Engineer: The target is the DUF1127 domain-containing protein from Hyphomicrobiales, and the binder is an 87-residue minibinder.
Target sequence: MRDYALHRAEASEATGSLALLWTVIRNWRARRAVARLDALDDFLLHDIGVTRTEVRWAAGLPLTVNAALELEEQATRRRRRGQ
Starting binder: MSEILKLLMEVLLGYAKDKKKMKKYVKKVLKTLGFEGPEYEKELIKIAEEIGKKVLKEGKLSEKILEKYARELFREFFKFILRMAAQ

Computed backbone of the complex, before any changes:
């Protein structure tokens, strides 16, 4: 049983649960987007500044992290190392 | 040449010749990449129009010219994809 007052009264706890749900959905969408990059050839991967190894690594990350952010950060660190 | 790059070349050809064909190929790119939502379509069209103007300024329309700008188009759209995925 759920009434409107229950939704409102549990707003702070429900806000935390809704934020977790949105985080999982966002991270799932990000991981799916990164995984689709594996279908690109090496030429295009090079053009956008990532490696296939980085794409595959990021596509395997757990839903507790944002794979798109992790991919970009890793590729940026590699490029700044002069690699 | 990748399927995505060929489709992006068709987007730029559509900009130069037939805006209905441009939108058709934009939808094909998005379907092939697997990105949903009107915001992806709107942004790809916007970037394609900006880059299509550069294509017209070249004064000739060769496969090499189209490939050059299709690569730029993909790079710019990929930046948007990552921004959307990171939100």
């Amino acid at each position: 049983m759920r009434d409107y007052a229950l939704h409102r009264a549990e707003a702070s706890e429900a806000t935390g649960s809704l934020a977790l749900l949105w985080t999982v959905i966002r991270n799932w969408r990000a991981r799916r987007a990164v995984a689709r990059l594996d279908a690109l050839d090496d030429f295009l991967l090079h053009d956008i500044g990532v490696t296939r190894t980085e794409v595959r690594w990021a596509a395997g990350l757990p839903l507790t992290v944002n794979a798109a952010l992790e991919l970009e950060e890793q590729a940026t660190r590699r490029r700044r190392r002069g690699q | 040449m990748s399927e995505i790059l060929k489709l992006l070349m068709e987007v730029l050809l559509g900009y130069a010749k037939d805006k209905k064909k441009m939108k058709k190929y934009v939808k094909k790119v998005l379907k092939t990449l697997g990105f949903e939502g009107p915001e992806y379509e709107k942004e790809l069209i916007k970037i394609a129009e900006e880059i299509g103007k550069k294509v017209l300024k070249e004064g000739k329309l060769s496969e090499k010219i189209l490939e050059k700008y299709a690569r730029e188009l993909f790079r710019e759209f990929f930046k948007f994809i990552l921004r959307m995925a990171a939100q």
Every structure and every verdict on binding discussed here is computed, not measured. Round one makes a single substitution in the binder, arginine 71 to phenylalanine. How does it fare?

Analyst: This substitution is predicted to be harmful, by a plain margin, so the starting design remains the parent. Arg71 sits on the binder's helix 4, where it rests against the target's Phe43 and forms a salt bridge with the target's Asp47. Phe71 still lies against Phe43 and Asp47 and adds Leu44, but an uncharged ring can't form the salt bridge. That missing charge pairing probably outweighs the extra greasy contact. Farther along the helix, the binder's Leu82 also loses its contact with the target's Ala68.

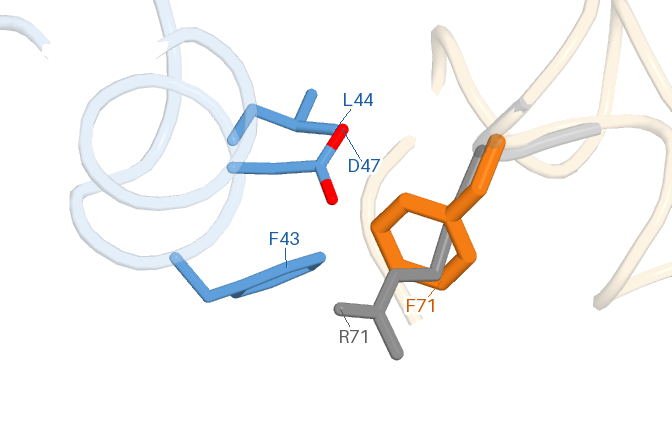
Arginine 71 to phenylalanine, with the old side chain in gray, the new one in orange and the target's Phe43, Leu44 and Asp47 in blue. The close-ups each come from a single predicted structure, whose polar contacts are dashed; the description keeps to bonds found in a majority of the models.

Engineer: Round two combines three substitutions: phenylalanine 74 to tryptophan, alanine 86 to phenylalanine and glutamine 87 to valine.

Analyst: Together they bring a large predicted loss, and the parent stays. In the parent, Phe74 on helix 4 nestles among the target's Leu40, Leu44 and Ile48. Ala86, near the end of that helix, lies against Leu69 while its backbone hydrogen-bonds to Asn66. Gln87, in the tail, only grazes Arg26. With all three changed, the model no longer settles on one way to dock, so there are no new contacts to read. Two of the new side chains are much bulkier, and crowding is a reasonable suspicion, but the round can't say which change does the damage.

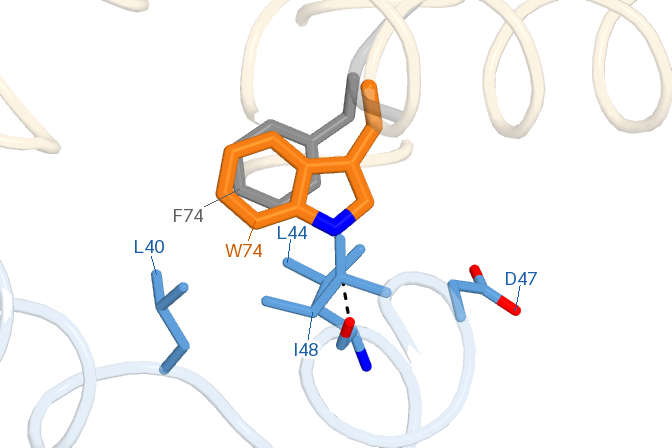
Phenylalanine 74 to tryptophan, beside the target's Leu40, Leu44, Asp47 and Ile48.

Engineer: Next is a small change of shape, leucine 82 to isoleucine.

Analyst: The model rates this version more likely to bind, a plain improvement, and Ile82 is carried forward in the new parent. Residue 82 is on helix 4. As leucine it leans on the target's Ala68; as isoleucine it leans on Glu72 instead. Both side chains are greasy and equal in size, so only the branching differs. The contacts show a shift along the target's surface, but not why the shift should help.

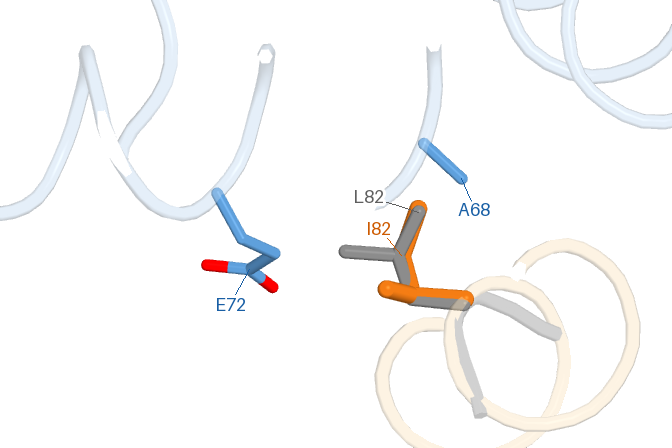
Leucine 82 to isoleucine, beside the target's Ala68 and Glu72.

Engineer: Round four returns to position 71, this time arginine to asparagine.

Analyst: Predicted affinity decreases sharply, and the parent is kept. Arg71 touches the target's Phe43 and Asp47 and holds the salt bridge to Asp47. Asparagine is shorter and carries no charge, so it can't replace that pairing, which is the likely reason for the loss. The model finds no dependable placement for this variant. Phenylalanine at the same position costs less, perhaps because it at least keeps some greasy contact.

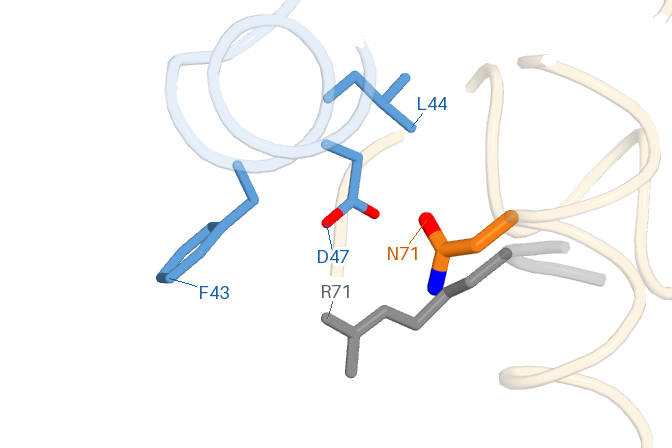
Arginine 71 to asparagine, beside the target's Phe43, Leu44 and Asp47.

Engineer: And phenylalanine 74 to histidine, on its own?

Analyst: That is predicted to be harmful, and strongly so; the parent doesn't change. Phe74 fills a greasy patch made by the target's Leu40, Leu44 and Ile48. Histidine keeps a ring but is far more polar, which probably suits those neighbors poorly. The predicted complex is too uncertain to show where His74 would go.

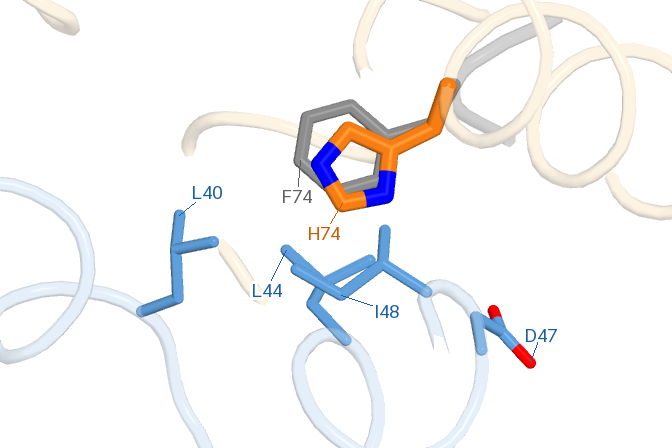
Phenylalanine 74 to histidine, beside the target's Leu40, Leu44, Asp47 and Ile48.

Engineer: Round six makes three substitutions: leucine 33 to lysine, phenylalanine 35 to leucine and glutamine 87 to glutamate.

Analyst: The trio is much less likely to bind, by the model, so the parent stands. Leu33, at the end of helix 2, lightly brushes the target's Arg36 and Leu40. Phe35, in the loop just after it, covers Ala33 and Arg36, and Gln87 again only grazes Arg26. The altered binder has no reliable docked arrangement. Lysine puts a positive charge near the target's Arg36, a plausible problem, but this round alone can't separate it from the other two changes.

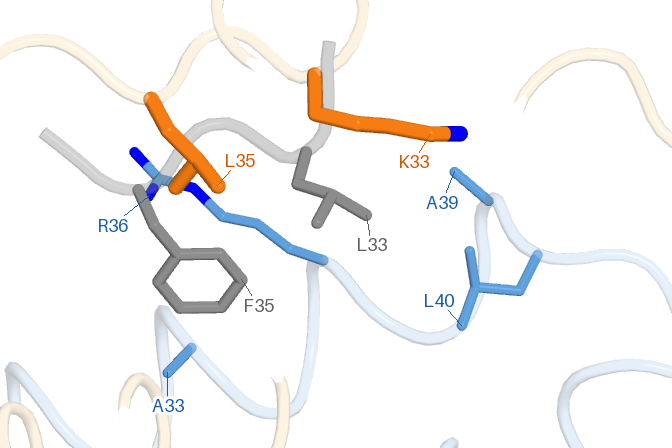
Leucine 33 to lysine and phenylalanine 35 to leucine, beside the target's Ala33, Arg36, Ala39 and Leu40.

Engineer: Now glycine 34 to lysine, phenylalanine 74 to arginine and alanine 86 to aspartate, all together.

Analyst: A large predicted loss follows, and the parent is retained. Gly34, in the loop after helix 2, offers a backbone hydrogen bond to the target's Arg36. Phe74 occupies the Leu40, Leu44 and Ile48 patch, while Ala86 touches Leu69 and bonds to Asn66 through its backbone. Once again the model can't place the binder convincingly. Putting a charged arginine among greasy residues is a likely handicap, though the blame can't be divided among the three.

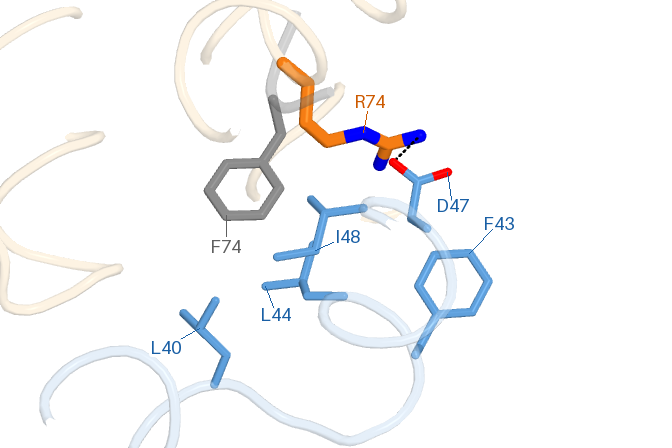
Phenylalanine 74 to arginine, beside the target's Leu40, Phe43, Leu44, Asp47 and Ile48.

Engineer: Round eight tests leucine 33 to lysine by itself.

Analyst: Alone, it is still predicted to be very harmful, and the parent remains. Leu33 makes only light contact with the target's Arg36 and Leu40, yet changing it is enough to leave the docking unresolved. The likely reason is charge: lysine is poorly matched to greasy Leu40 and to the like-charged Arg36. So this substitution could account for the loss in round six without help from its partners.

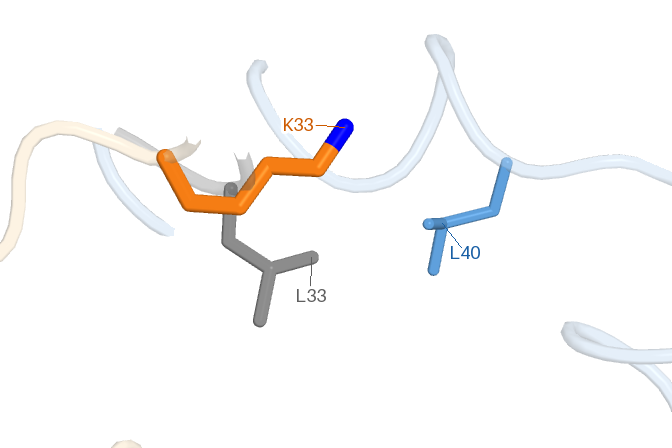
Leucine 33 to lysine, beside the target's Leu40.

Engineer: What about leucine 33 to glutamine with phenylalanine 78 to methionine?

Analyst: The pair lowers predicted affinity by a wide margin; the parent holds. Here the docked structure can be read. Gln33 keeps a faint touch on the target's Arg36 but loses Leu40. On helix 4, Phe78 sits firmly against Leu37 and Ile48, whereas Met78 only skims them. The binder's Ile4 also lets go of Leu44, and Phe35 of Ala33. New contacts from Ala85 to Asn66 and Ala86 to Ala68 don't make up for this. Weaker greasy contact is the probable cause, with the two substitutions' shares unknown.

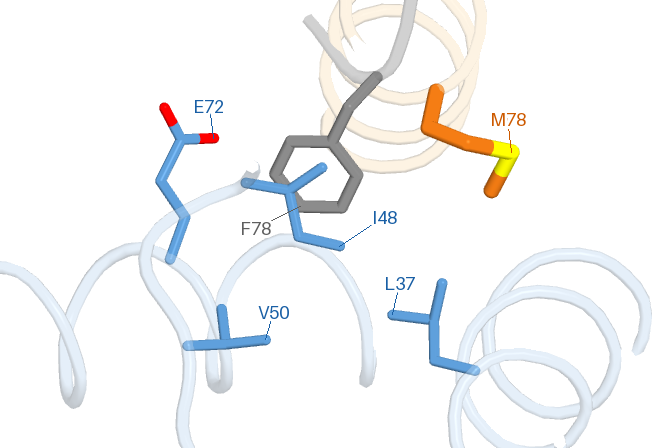
Phenylalanine 78 to methionine, beside the target's Leu37, Ile48, Val50 and Glu72.

Engineer: Round ten takes phenylalanine 35 to aspartate, arginine 71 to tryptophan and alanine 86 to serine.

Analyst: This set is predicted to be badly harmful, and the parent is unchanged. It alters Phe35's cover over the target's Ala33 and Arg36, Arg71's salt bridge with Asp47, and Ala86's place beside Leu69 and Asn66. No trustworthy complex comes out. Tryptophan can't supply arginine's charge, so the lost salt bridge probably contributes, but the other two changes may matter as well.

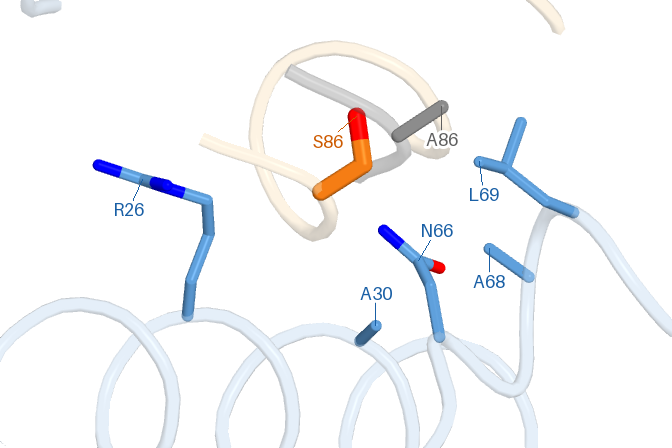
Alanine 86 to serine, beside the target's Arg26, Ala30, Asn66, Ala68 and Leu69.

Engineer: Then glutamate 50 to lysine with alanine 86 to isoleucine.

Analyst: The pair is predicted to be helpful, a plain gain, and both Lys50 and Ile86 pass into the new parent. Residue 50, on helix 3, has no steady contact with the target before or after. Ile86 keeps the backbone hydrogen bond to the target's Asn66 and the contact with Leu69, and it adds Ala68. That larger greasy surface is a plausible source of the gain, but the two substitutions aren't tested apart.

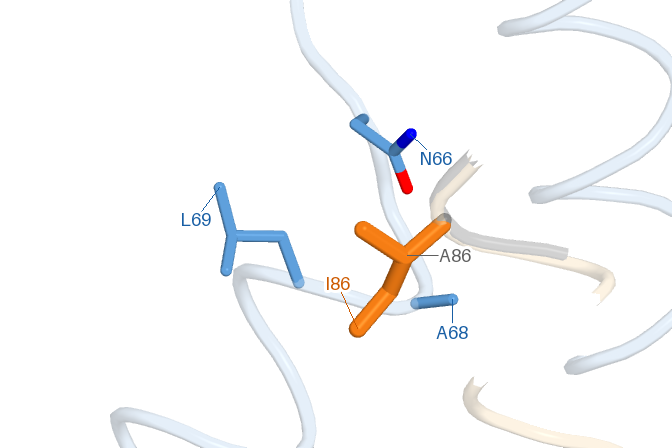
Alanine 86 to isoleucine, beside the target's Asn66, Ala68 and Leu69.

Engineer: From that parent, round twelve changes serine 2 to tyrosine, arginine 75 to histidine and isoleucine 86 to tryptophan.

Analyst: By the model, the result is far less likely to bind, so the parent is kept. Ser2, at the binder's start, brushes the target's Asp41 and Leu44. Arg75 on helix 4 forms a salt bridge with Asp47, and Ile86 covers Ala68 and Leu69. The new complex can't be placed with any assurance. Histidine is a weaker candidate for pairing with Asp47, since it is often uncharged, but nothing here isolates its effect.

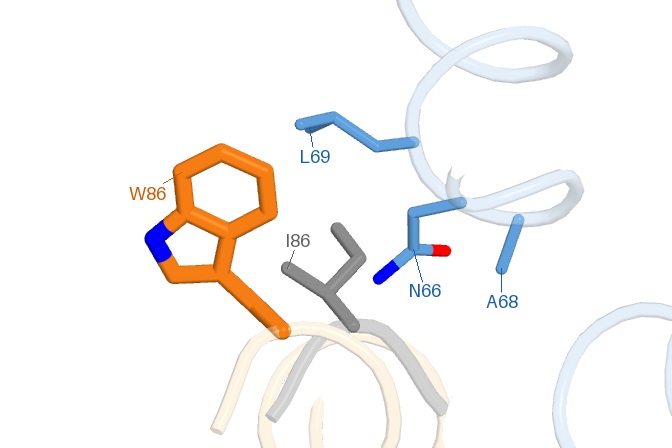
Isoleucine 86 to tryptophan, beside the target's Asn66, Ala68 and Leu69.

Engineer: Position 74 again: phenylalanine to methionine, alone.

Analyst: This one is predicted to be harmless, with no real change, and the parent keeps Phe74. Met74 stays against the target's Leu40 and Leu44 but gives up Ile48. Meanwhile the binder's Ser2 gains a hydrogen bond to Asp41, and Ile4 reaches Leu40. Methionine is greasy like phenylalanine, which probably explains why it is tolerated where histidine isn't.

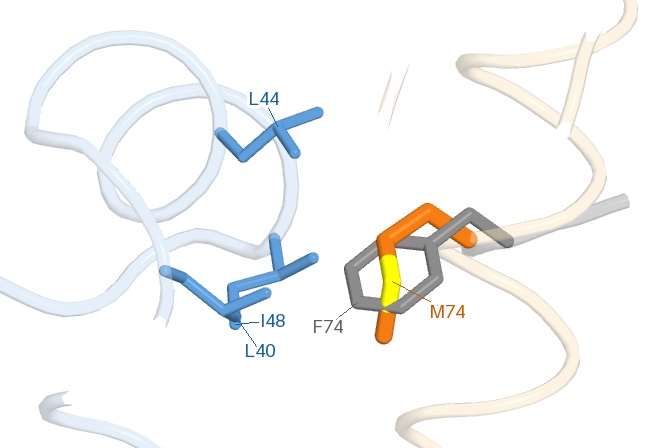
Phenylalanine 74 to methionine as a single substitution, beside the target's Leu40, Leu44 and Ile48.

Engineer: Round fourteen joins that methionine 74 to phenylalanine 35 to tyrosine and methionine 84 to lysine.

Analyst: Predicted affinity increases plainly, and Tyr35, Met74 and Lys84 all enter the new parent. Tyr35 keeps its contacts with the target's Ala33 and Arg36, and its side chain adds a hydrogen bond to Ala33's backbone. Met74 now touches only Leu40. Residue 84, on helix 4, trades a faint brush with Arg29 for no steady contact. Ser2 bonds to Asp41, and Leu33 settles on Leu40. Tyrosine's added polar group may well help, but Lys84 or the combination could matter too.

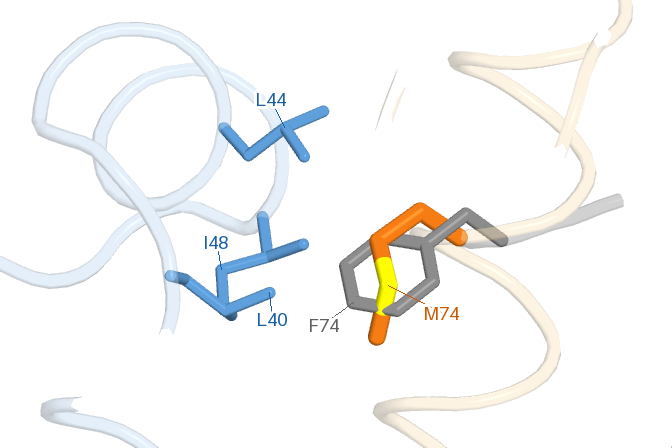
Phenylalanine 74 to methionine, made alongside two other substitutions, beside the target's Leu40, Leu44 and Ile48.

Engineer: Next come leucine 33 to tyrosine, isoleucine 82 to asparagine and alanine 85 to tyrosine.

Analyst: The three together cause a large predicted loss, leaving the parent in place. Leu33 rests on the target's Leu40, Ile82 on Glu72, and Ala85 on Ala30, with a backbone hydrogen bond to Asn66. After the changes, the model reaches no clear answer on docking. Tyrosine is far larger than alanine, so crowding at position 85 is possible, but the cause stays shared.

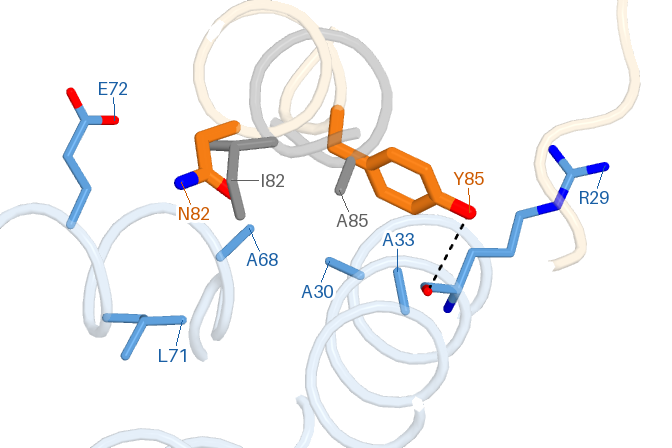
Alanine 85 to tyrosine and isoleucine 82 to asparagine, beside the target's Arg29, Ala30, Ala33, Ala68, Leu71 and Glu72.

Engineer: And phenylalanine 78 to tyrosine, alanine 85 to valine and isoleucine 86 to aspartate?

Analyst: A plain predicted loss, so the parent stays. Tyr78 keeps Phe78's contacts with the target's Leu37, Ile48 and Glu72 and even adds a hydrogen bond to Glu72. Val85 touches Arg29 and Ala30 but loses the backbone hydrogen bond to Asn66. Asp86 bonds to Asn66 and keeps Leu69, but loses Ala68. Ile82 shifts from Glu72 to Ala68, and Leu33 gains Ala39. Swapping greasy isoleucine for charged aspartate is a likely cost, though not an isolated one.

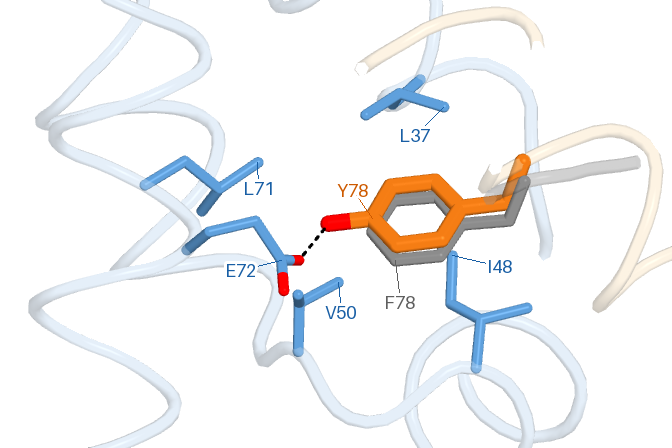
Phenylalanine 78 to tyrosine, beside the target's Leu37, Ile48, Val50, Leu71 and Glu72.

Engineer: Round seventeen makes leucine 33 to tyrosine the only substitution.

Analyst: It is predicted to be strongly harmful by itself, and the parent is retained. Tyr33 still lies on the target's Leu40 and adds Ala39, while Met74 gains Ile48 and Phe78 gains Leu40. Against that, Ser2 loses its hydrogen bond and contact with Asp41, and Arg71 no longer rests against Asp47. Tyrosine's bulk may disturb these neighbors, but the contacts don't fully explain so large a drop.

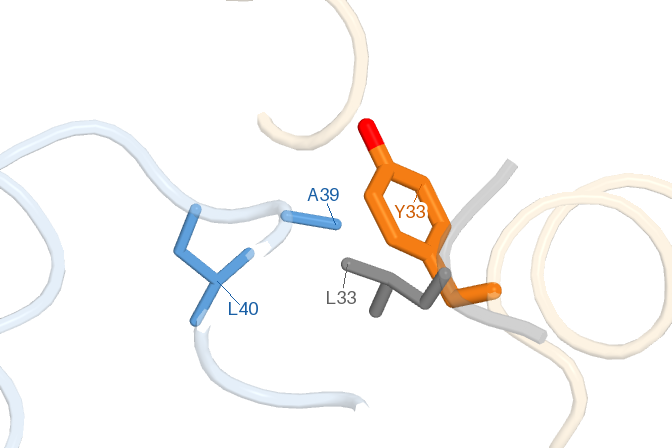
Leucine 33 to tyrosine, beside the target's Ala39 and Leu40.

Engineer: Which design stands as the overall best, and what does it carry?

Analyst: It is the parent from round fourteen, with Phe35 to tyrosine, Glu50 to lysine, Phe74 to methionine, Leu82 to isoleucine, Met84 to lysine and Ala86 to isoleucine. The model places it clearly on the target and predicts a large gain over the start.
Final binder: MSEILKLLMEVLLGYAKDKKKMKKYVKKVLKTLGYEGPEYEKELIKIAEKIGKKVLKEGKLSEKILEKYARELMREFFKFIIRKAIQ

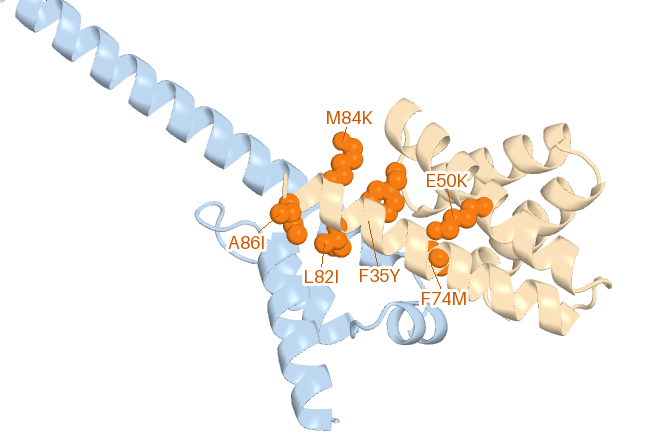
The whole final complex, with the target in pale blue, the binder in pale orange and the side chains that differ from the start as orange spheres.

Engineer: So what does this target want from a binder?

Analyst: The predictions favor a greasy strip along helix 4, flanked by positive charge. Position 74 needs a greasy side chain for the target's Leu40: phenylalanine and methionine serve equally well, while histidine fails alone. Position 78 seems best left as phenylalanine, against Leu37 and Ile48, though its alternatives appear only in combinations. At position 82, isoleucine beats leucine in a clean comparison.

Arg71 should stay, because every replacement gives up its salt bridge with Asp47 and scores worse. Arg75, also beside Asp47, is probably worth keeping, on thinner evidence.

Leu33 is the most sensitive small contact: lysine and tyrosine each fail there alone, so neither charge nor bulk is favored. In the next loop, tyrosine 35 looks promising for its bond to Ala33's backbone, and Gly34 already bonds to Arg36 through its own backbone. Near the end of helix 4, the predictions lean toward a small alanine at 85 and a mid-sized greasy isoleucine at 86, beside Ala68 and Leu69. Both preferences rest on combined substitutions.

What to avoid, then, is polar or charged groups facing the target's leucines, and any trade of Arg71's charge for extra greasy surface.